A minibinder against a DUF3757 domain-containing protein

The starting design was a helical minibinder that rested its second and third helices, and the loop after them, against a DUF3757 domain-containing protein from Sphaerotilaceae. All structures and binding changes here were computed rather than measured.

Target: MTPFLRAALPASMILACASAFAAPEPFSCPTELGATEQRAATAPSGWEAAVEGAGPTRHALTGFQINLGPVSKSDGAIYDDLKEKKDPKGGVTETATWKVGALEDAYAVCSYHRTAVVLVRPLKGYAECRLVNQRTKDTAFRLKEAGCR

Starting binder: MSLEELFEKALKKNGMKNERDKIYLRKYMKFFLKELKDKNGKSITKKTVEEAFEEFKDRVARFGGKGQQAILELLKTIVLELLEANQ

This is the structural model for those sequences.
Amino acid sequence: MTPFLRAALPASMILACASAFAAPEPFSCPTELGATEQRAATAPSGWEAAVEGAGPTRHALTGFQINLGPVSKSDGAIYDDLKEKKDPKGGVTETATWKVGALEDAYAVCSYHRTAVVLVRPLKGYAECRLVNQRTKDTAFRLKEAGCR
Amino acid sequence: MSLEELFEKALKKNGMKNERDKIYLRKYMKFFLKELKDKNGKSITKKTVEEAFEEFKDRVARFGGKGQQAILELLKTIVLELLEANQ
């Protein structure tokens, strides 16, 4: 008797595998990123490259984009819809959405203040991403919400 | 002939071959023309197109339109060409 030939997948295991393909959990960009490290590049002749001691211990979320392909190929997707809402005090809220369900090789990219480190998440299995930018009449736009579902 | 049909002719005239770039250019055209019309109504001139385009470009940048600059400049060129053809 050879047990490896008898390891047929029962119908209940096939059904359990199908359940494992349920919609992925919604996510938002983390609002901050912990300390990041910078490495010294090769310096020009006659110079030494060095990294000073402690940098920032936290980096605030500042940007969000949908990238078509890996982040090394900076190729951002344009939104599918954008809504603008003005409030009585002169503030503006811009809400953009992307339909990402048909994108085969797309990534959410969260960007952070004073670091080149980004957080990257594949979007296979997600349907929609949303970015909200907001300003007052006296300020520049700032990111308020970024996530996918 | 509709504006969309004229745009498609201009697209072929300008020799764009990359299919994804064509899709994005059409999407940009749709959004930009709506924005232009909403803000300017009957007062669509070279000046108002150029002003609206700079505002549109800033908006696209806020929503991650990196790597799309050449397509955006082509959009501006096509819209200005269509404007001149209708004068």
């Amino acid at each position: 008797m050879t047990p490896f030939l008898r390891a047929a997948l029962p119908a209940s295991m096939i059904l359990a595998c199908a359940s494992a393909f349920a919609a992925p959990e919604p996510f938002s960009c983390p609002t901050e990123l912990g300390a990041t490290e910078q490495r010294a590049a090769t310096a020009p002749s006659g110079w030494e490259a060095a990294v000073e001691g402690a940098g920032p211990t936290r980096h605030a979320l500042t940007g969000f984009q949908i990238n078509l392909g890996p982040v090394s190929k900076s190729d951002g997707a344009i939104y599918d819809d954008l809504k603008e809402k003005k409030d009585p005090k002169g503030g503006v809220t811009e809400t953009a959405t992307w339909k990402v369900g048909a994108l085969e090789d797309a990534y959410a990219v969260c960007s952070y203040h004073r670091t080149a480190v980004v957080l990257v998440r594949p979007l296979k299995g997600y349907a929609e991403c949303r970015l909200v930018n907001q300003r007052t009449k006296d300020t520049a736009f700032r990111l308020k919400e970024a996530g996918c579902r | 002939m509709s504006l969309e049909e004229l745009f498609e002719k201009a697209l072929k005239k300008n020799g764009m071959k990359n299919e994804r770039d064509k899709i994005y250019l059409r999407k940009y055209m749709k959004f930009f023309l709506k924005e232009l019309k909403d803000k300017n109504g009957k007062s669509i001139t070279k000046k108002t197109v150029e002003e609206a385009f700079e505002e549109f470009k800033d908006r696209v940048a806020r929503f991650g339109g990196k790597g799309q600059q050449a397509i955006l400049e082509l959009l501006k060129t096509i819209v200005l060409e269509l404007l001149e053809a209708n004068q």

The binder's second helix lay along a target loop bearing Asp75, Ile78 and Tyr79. Its third helix faced the target's acidic Glu84 and Glu94, and its following loop set Phe63 into a largely hydrophobic patch. Each variant made replacements in the current lead, the best binder so far, and was compared with it.

Variant 1. We begin with p.Arg59Gln + p.Arg62Met + p.Phe63Tyr. Both arginines had paired with target Glu94, and Phe63 had nestled among target Tyr79, Leu82 and Trp98. The predicted effect on binding was negative. No reliable placement emerged, perhaps because two charges facing an acidic surface had gone.

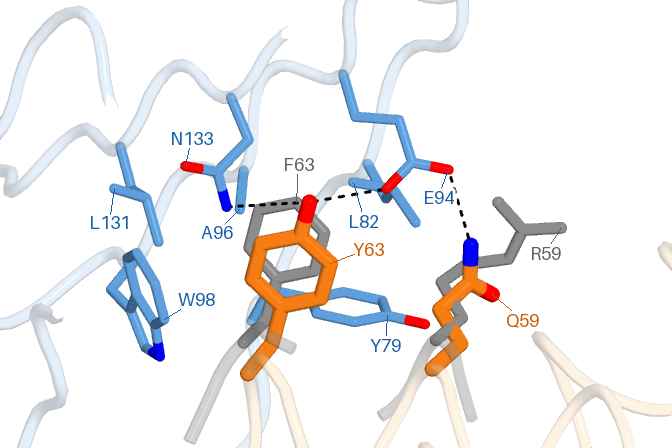
Binder p.Phe63Tyr and p.Arg59Gln near target Tyr79, Leu82 and Glu94, with old side chains gray, new ones orange and target residues blue. Here and below, any dashes link polar atoms that lie close in one sampled model; some don't hold up in repeat predictions, and the text doesn't count them.

Variant 2. In p.Phe56Tyr + p.Arg62Met, Phe56 had grazed target Tyr79, while Arg62 had engaged target Glu94, Asn133 and Phe141. Probably, these left the binder holding much less tightly, by the prediction. Its position was uncertain, but methionine could not have kept arginine's salt bridge.

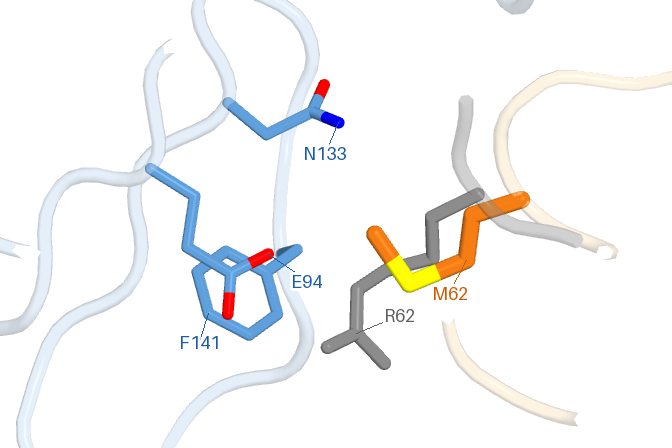
Binder p.Arg62Met beside target Glu94, Asn133 and Phe141.

Variant 3. With p.Arg20Ala + p.Phe31Gln, we turn to the second helix, where Arg20 had paired with target Asp75 and Phe31 had covered target Ile78, Tyr79 and Asp80. The variant showed poorer predicted binding. It found no dependable fit; losing the ring, the charge or both may have mattered.

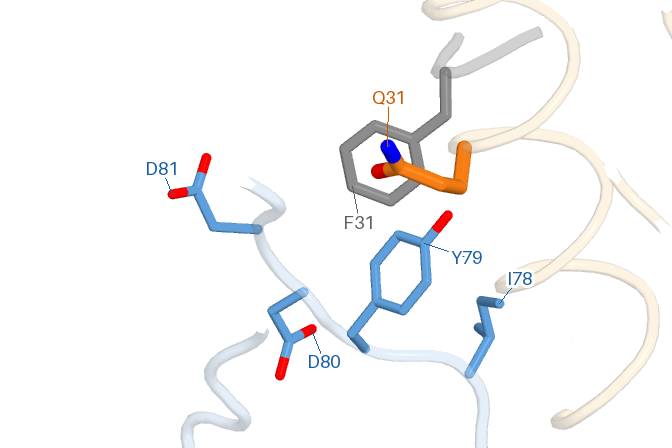
Binder p.Phe31Gln near target Ile78, Tyr79 and Asp80.

Variant 4. Next came p.Phe31His + p.Asp38Lys + p.Phe63Asn. Both phenylalanines had touched target Tyr79, and Asp38 had no steady partner. Introducing these greatly raised predicted binding, and all three entered the current lead. His31 stayed against Tyr79, and Lys38 formed a salt bridge with target Glu84. Asn63 still touched target Tyr79, Leu82 and Ala96 while hydrogen-bonding to target Glu94 and Asn133. The charge reversal and the amide plausibly suited this acidic region, though their contributions could not be separated.

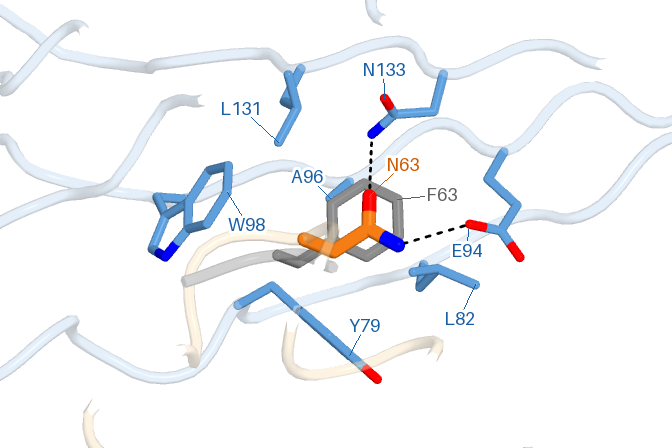
Binder p.Phe63Asn among target Tyr79, Leu82, Glu94 and Asn133.

Variant 5. In p.Lys27Asn + p.Arg62Thr + p.Asn63Ile, Lys27 had paired with target Asp80, and the other two had bonded to target Glu94 and Asn133. The computed effect was strongly negative. No trustworthy arrangement remained, possibly because two salt bridges and the amide's hydrogen bonds were removed together.

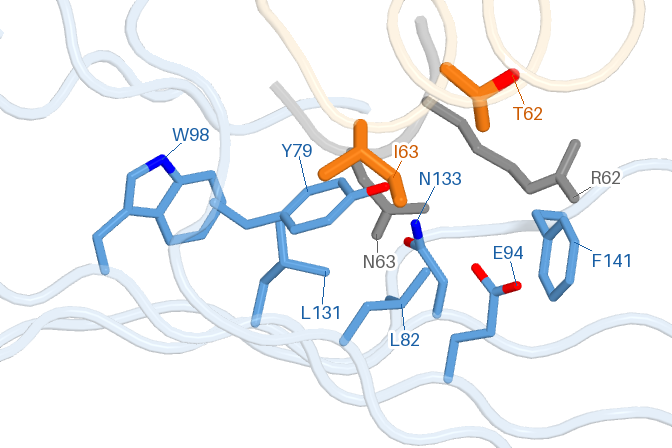
Binder p.Asn63Ile and p.Arg62Thr near target Tyr79, Glu94 and Asn133.

Variant 6. Before p.Arg20Ile + p.Gln68Pro, Arg20 had paired with target Asp75 and Gln68 had hydrogen-bonded to the backbone of target Gly76. The model suggested about equally tight binding, so the current lead stayed. Ile20 had no steady contact and Pro68 brushed Asp75. Binder Gly67 now bonded to Gly76 and binder Val60 met target Ile78 and Tyr79, perhaps compensating.

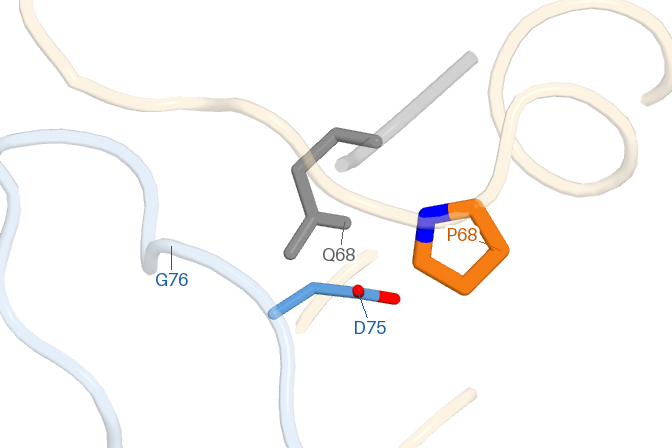
Binder p.Gln68Pro beside target Asp75 and Gly76.

Variant 7. Consider p.Tyr24Trp + p.Arg59His + p.Gly64Asp. Tyr24 had skimmed target Leu68 and Ile78, Arg59 had bridged target Glu84 and Glu94, and Gly64 had lain close to target Phe64 and Trp98. This variant showed far poorer predicted binding. Its placement was unresolved; histidine probably could not span both glutamates, and aspartate may have crowded glycine's space.

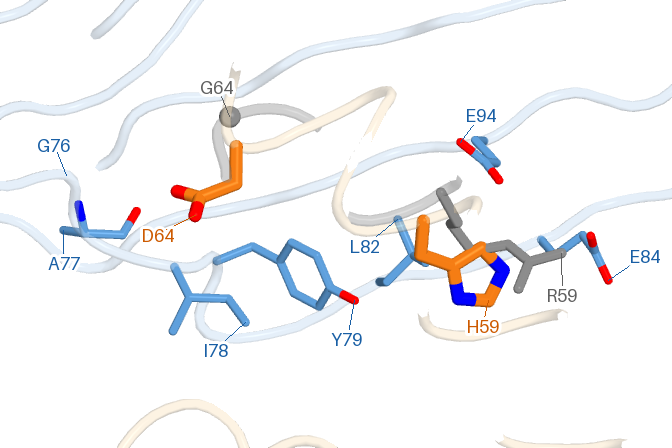
Binder p.Arg59His and p.Gly64Asp near target Ala77, Ile78, Glu84 and Glu94.

Variant 8. In p.Tyr24Asp + p.Arg62Ala, Tyr24 had lightly met target Leu68 and Ile78, and Arg62 had engaged target Glu94, Asn133 and Phe141. Introducing these lowered computed binding. Asp24 just reached Ile78. Ala62 kept the backbone hydrogen bond to Asn133 but lost Glu94 and Phe141, suggesting that arginine's charge and length mattered.

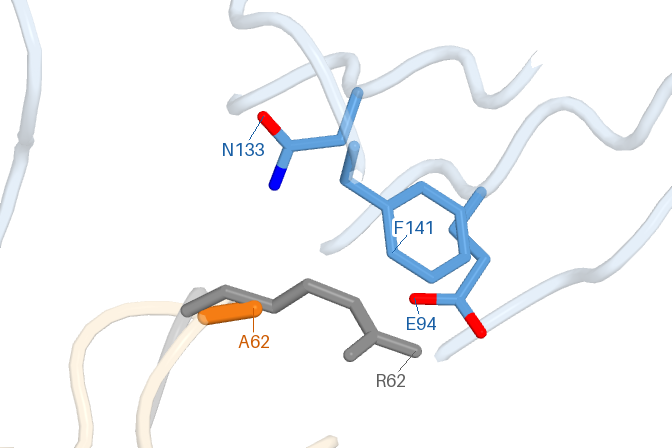
Binder p.Arg62Ala beside target Glu94, Asn133 and Phe141.

Variant 9. The pair p.Arg20Met + p.Gln68Lys replaced the partners of target Asp75 and Gly76, respectively. The predicted effect was roughly neutral, and neither was kept. Met20 grazed target Leu68, while Lys68 took over the salt bridge to Asp75, apparently trading one charge pair for another.

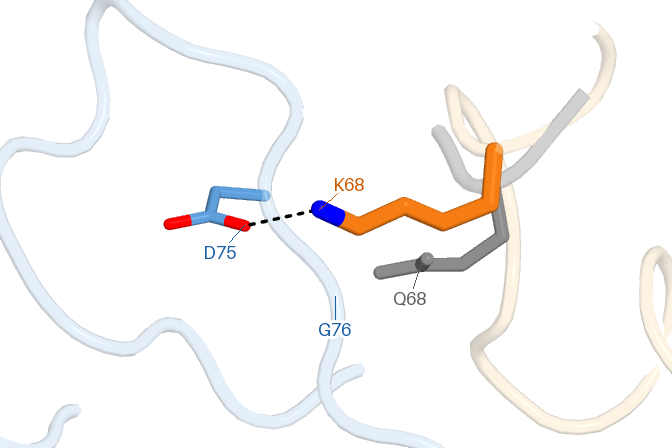
Binder p.Gln68Lys beside target Asp75 and Gly76.

Variant 10. In p.Lys38Ala + p.Arg62His + p.Gly64Val, Lys38 and Arg62 had paired with target Glu84 and Glu94, and Gly64 had skirted target Trp98. These were expected to leave the binder holding far less tightly. No convincing complex formed; lost charges and a branched side chain in a narrow space were both plausible causes.

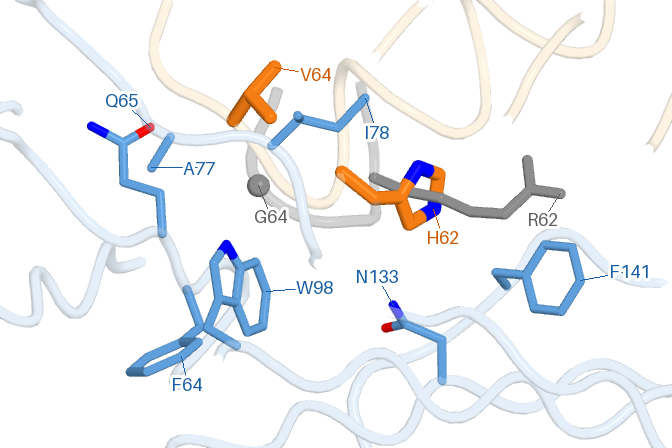
Binder p.Arg62His and p.Gly64Val near target Phe64, Trp98, Asn133 and Phe141.

Variant 11. Then came p.Glu35Phe + p.Gly67Asp + p.Gln68Asn, where only Gln68 had held a steady partner, target Gly76. The variant showed better predicted binding and became the current lead. Phe35 and Asn68 made no lasting contact, but Asp67 lay against target Asp75 and Gly76, bonding backbone to backbone with the latter. Binder Lys27 also gained a hydrogen bond to the backbone of target Ile78, so the interface may simply have seated better.

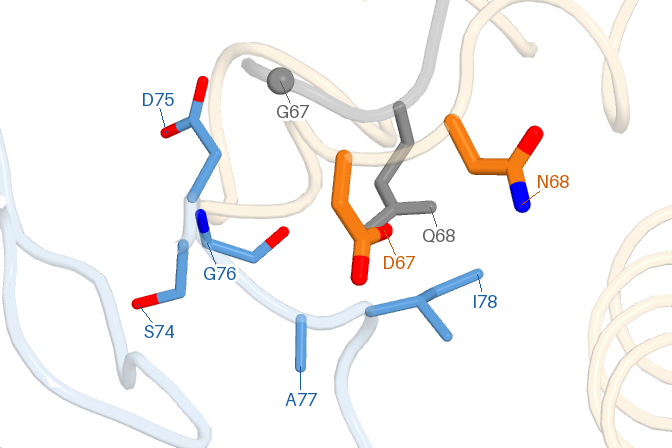
Binder p.Gly67Asp and p.Gln68Asn near target Ser74, Asp75 and Gly76.

Variant 12. In p.Tyr28His + p.Arg62Pro + p.Asn63Tyr, Tyr28 had leaned on target Ile78, and the others had bonded to target Glu94 and Asn133. Introducing these sharply lowered predicted binding. The binder's position was unclear. Proline removed a charge and may have distorted the helix end, while tyrosine may have disrupted asparagine's hydrogen bonds.

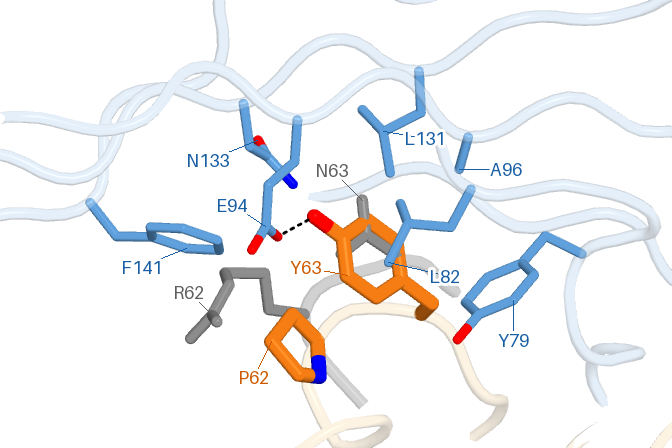
Binder p.Asn63Tyr and p.Arg62Pro near target Tyr79, Glu94 and Asn133.

Variant 13. Before p.Lys27Tyr + p.Lys66Thr, Lys27 had held target Ile78 and Asp80, and Lys66 had shared a backbone hydrogen bond with target Gly76. The modelled effect was strongly negative. Tyr27 touched target Ala77 and kept Ile78 but lost the Asp80 salt bridge, and Thr66 only brushed Gly76. Binder Arg59 also lost its bridge to target Glu94, suggesting a wider disturbance.

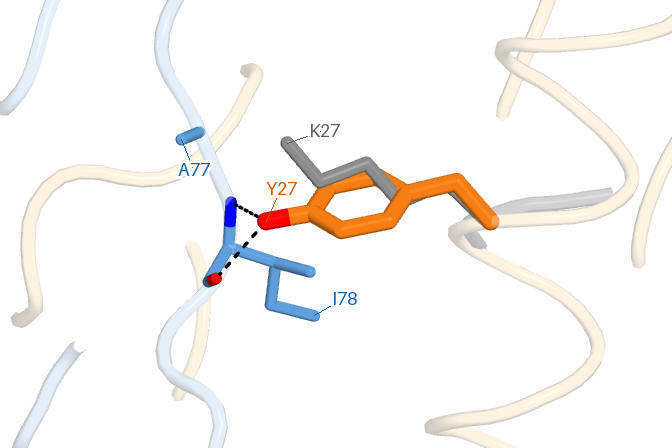
Binder p.Lys27Tyr near target Ala77 and Ile78, with the old binder laid onto the new pose.

Variant 14. In p.Tyr28Leu + p.Gly64His + p.Asp67Thr, Tyr28 had touched target Ile78, Gly64 had skimmed the nearby target surface, and Asp67 had held target Asp75 and Gly76. Probably, these left predicted binding much weaker. Leu28 kept Ile78, His64 pressed on target Gly76, Ala77 and Ile78, and Thr67 lost steady contact. The bulky histidine may have displaced the binder's loop.

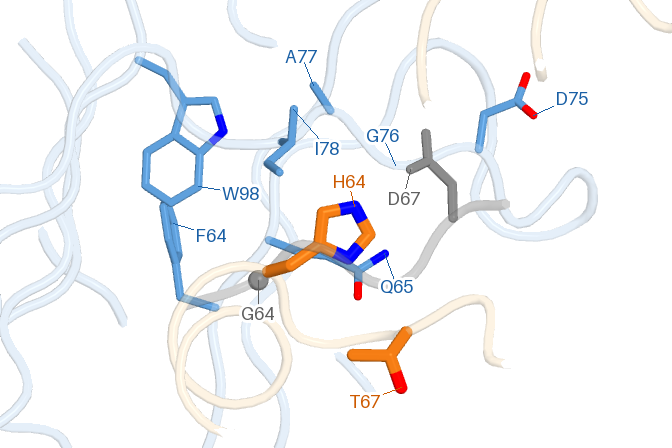
Binder p.Gly64His and p.Asp67Thr near target Asp75, Gly76, Ala77 and Ile78.

Variant 15. In p.Tyr28Leu + p.Leu74Glu, Tyr28 had rested on target Ile78, while Leu74, in the fourth helix, had no steady partner. This variant showed better computed binding and became the current lead. Leu28 kept Ile78, and Glu74 made no lasting contact. Binder Arg20 and Tyr24 gained bonds to target Asp75, while binder His31 and Val60 slipped off Ile78. A small repositioning may have helped, but the contacts did not reveal which replacement was responsible.

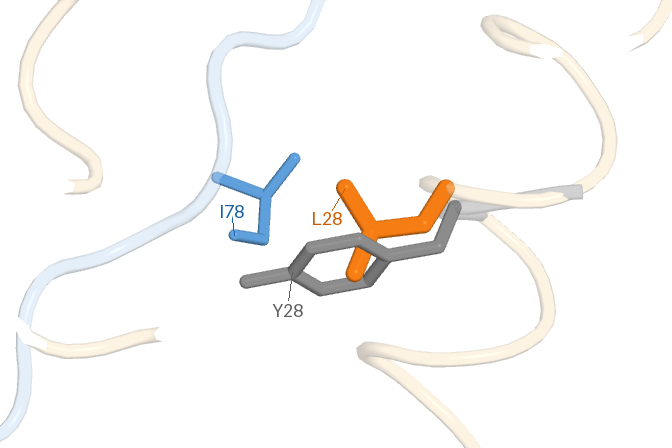
Binder p.Tyr28Leu beside target Ile78.

Variant 16. Of the residues in p.Tyr24Ala + p.Gln69Lys + p.Ala70Asp, only Tyr24 had steadily touched the target, at Leu68, Asp75 and Ile78. Introducing these left predicted binding about intact, and the current lead stayed. Ala24 merely grazed Ile78 and the others found no partner, so the tyrosine's contacts seemed dispensable here.

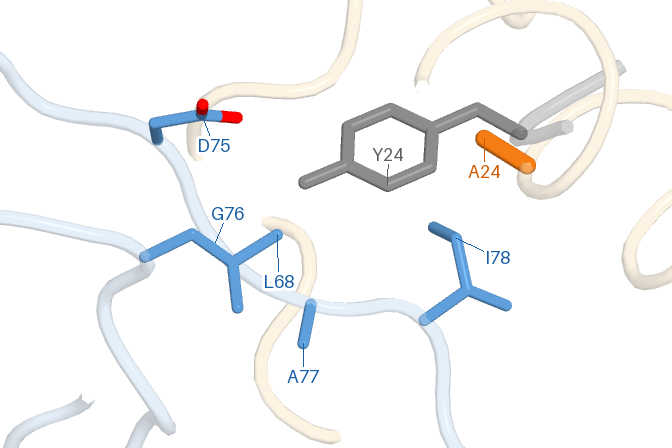
Binder p.Tyr24Ala near target Leu68, Asp75 and Ile78.

Variant 17. In p.Lys27Arg + p.Arg62Pro + p.Asp67Tyr, Lys27 had paired with target Asp80, Arg62 with target Glu94, and Asp67 had contacted target Gln65 and Ser74. The predicted effect was strongly negative. No reliable placement emerged. Proline again removed Arg62, so we could not judge whether arginine suited position 27.

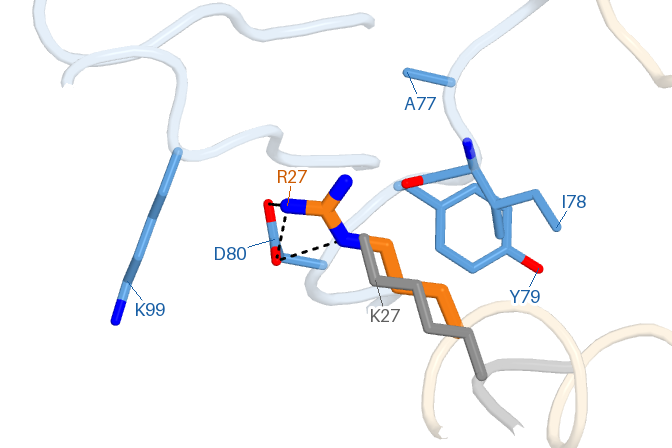
Binder p.Lys27Arg near target Ile78, Tyr79 and Asp80.

The best design was variant 15, which also carried the replacements of variants 4 and 11. It had a confidently modelled interface and far better predicted binding than the start.

Final binder: MSLEELFEKALKKNGMKNERDKIYLRKLMKHFLKFLKKKNGKSITKKTVEEAFEEFKDRVARNGGKDNQAILEELKTIVLELLEANQ

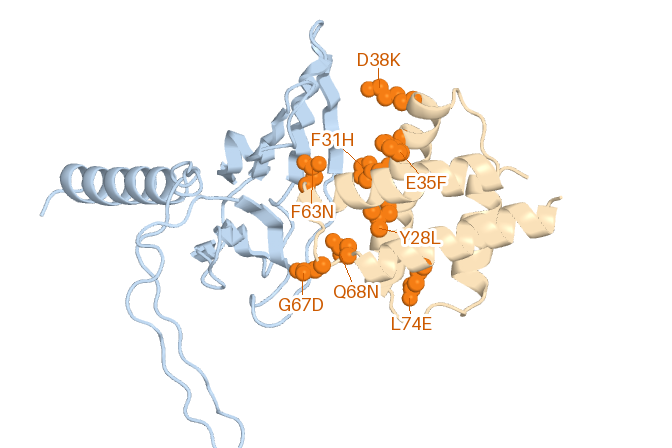
The whole final complex, with the target pale blue, the binder pale orange and side chains that differ from the start as orange spheres.

So what did this target want? The predictions favored long, positive side chains facing its acids: binder Lys27 at Asp80, Lys38 at Glu84, Arg59 between Glu84 and Glu94, and Arg62 at Glu94. They favored a small amide at binder position 63, hydrogen-bonding to target Glu94 and Asn133, along with binder His31 on target Tyr79, a leucine or tyrosine at 28 on target Ile78, and binder Asp67 near target Gln65 and Ser74. Binder positions 20, 24 and 68 tolerated some substitutions.

The predictions argued against replacing binder Lys27, Arg59 or Arg62, or adding a side chain at Gly64. Every such variant fared worse, although each also carried other replacements, so these warnings remained inferences.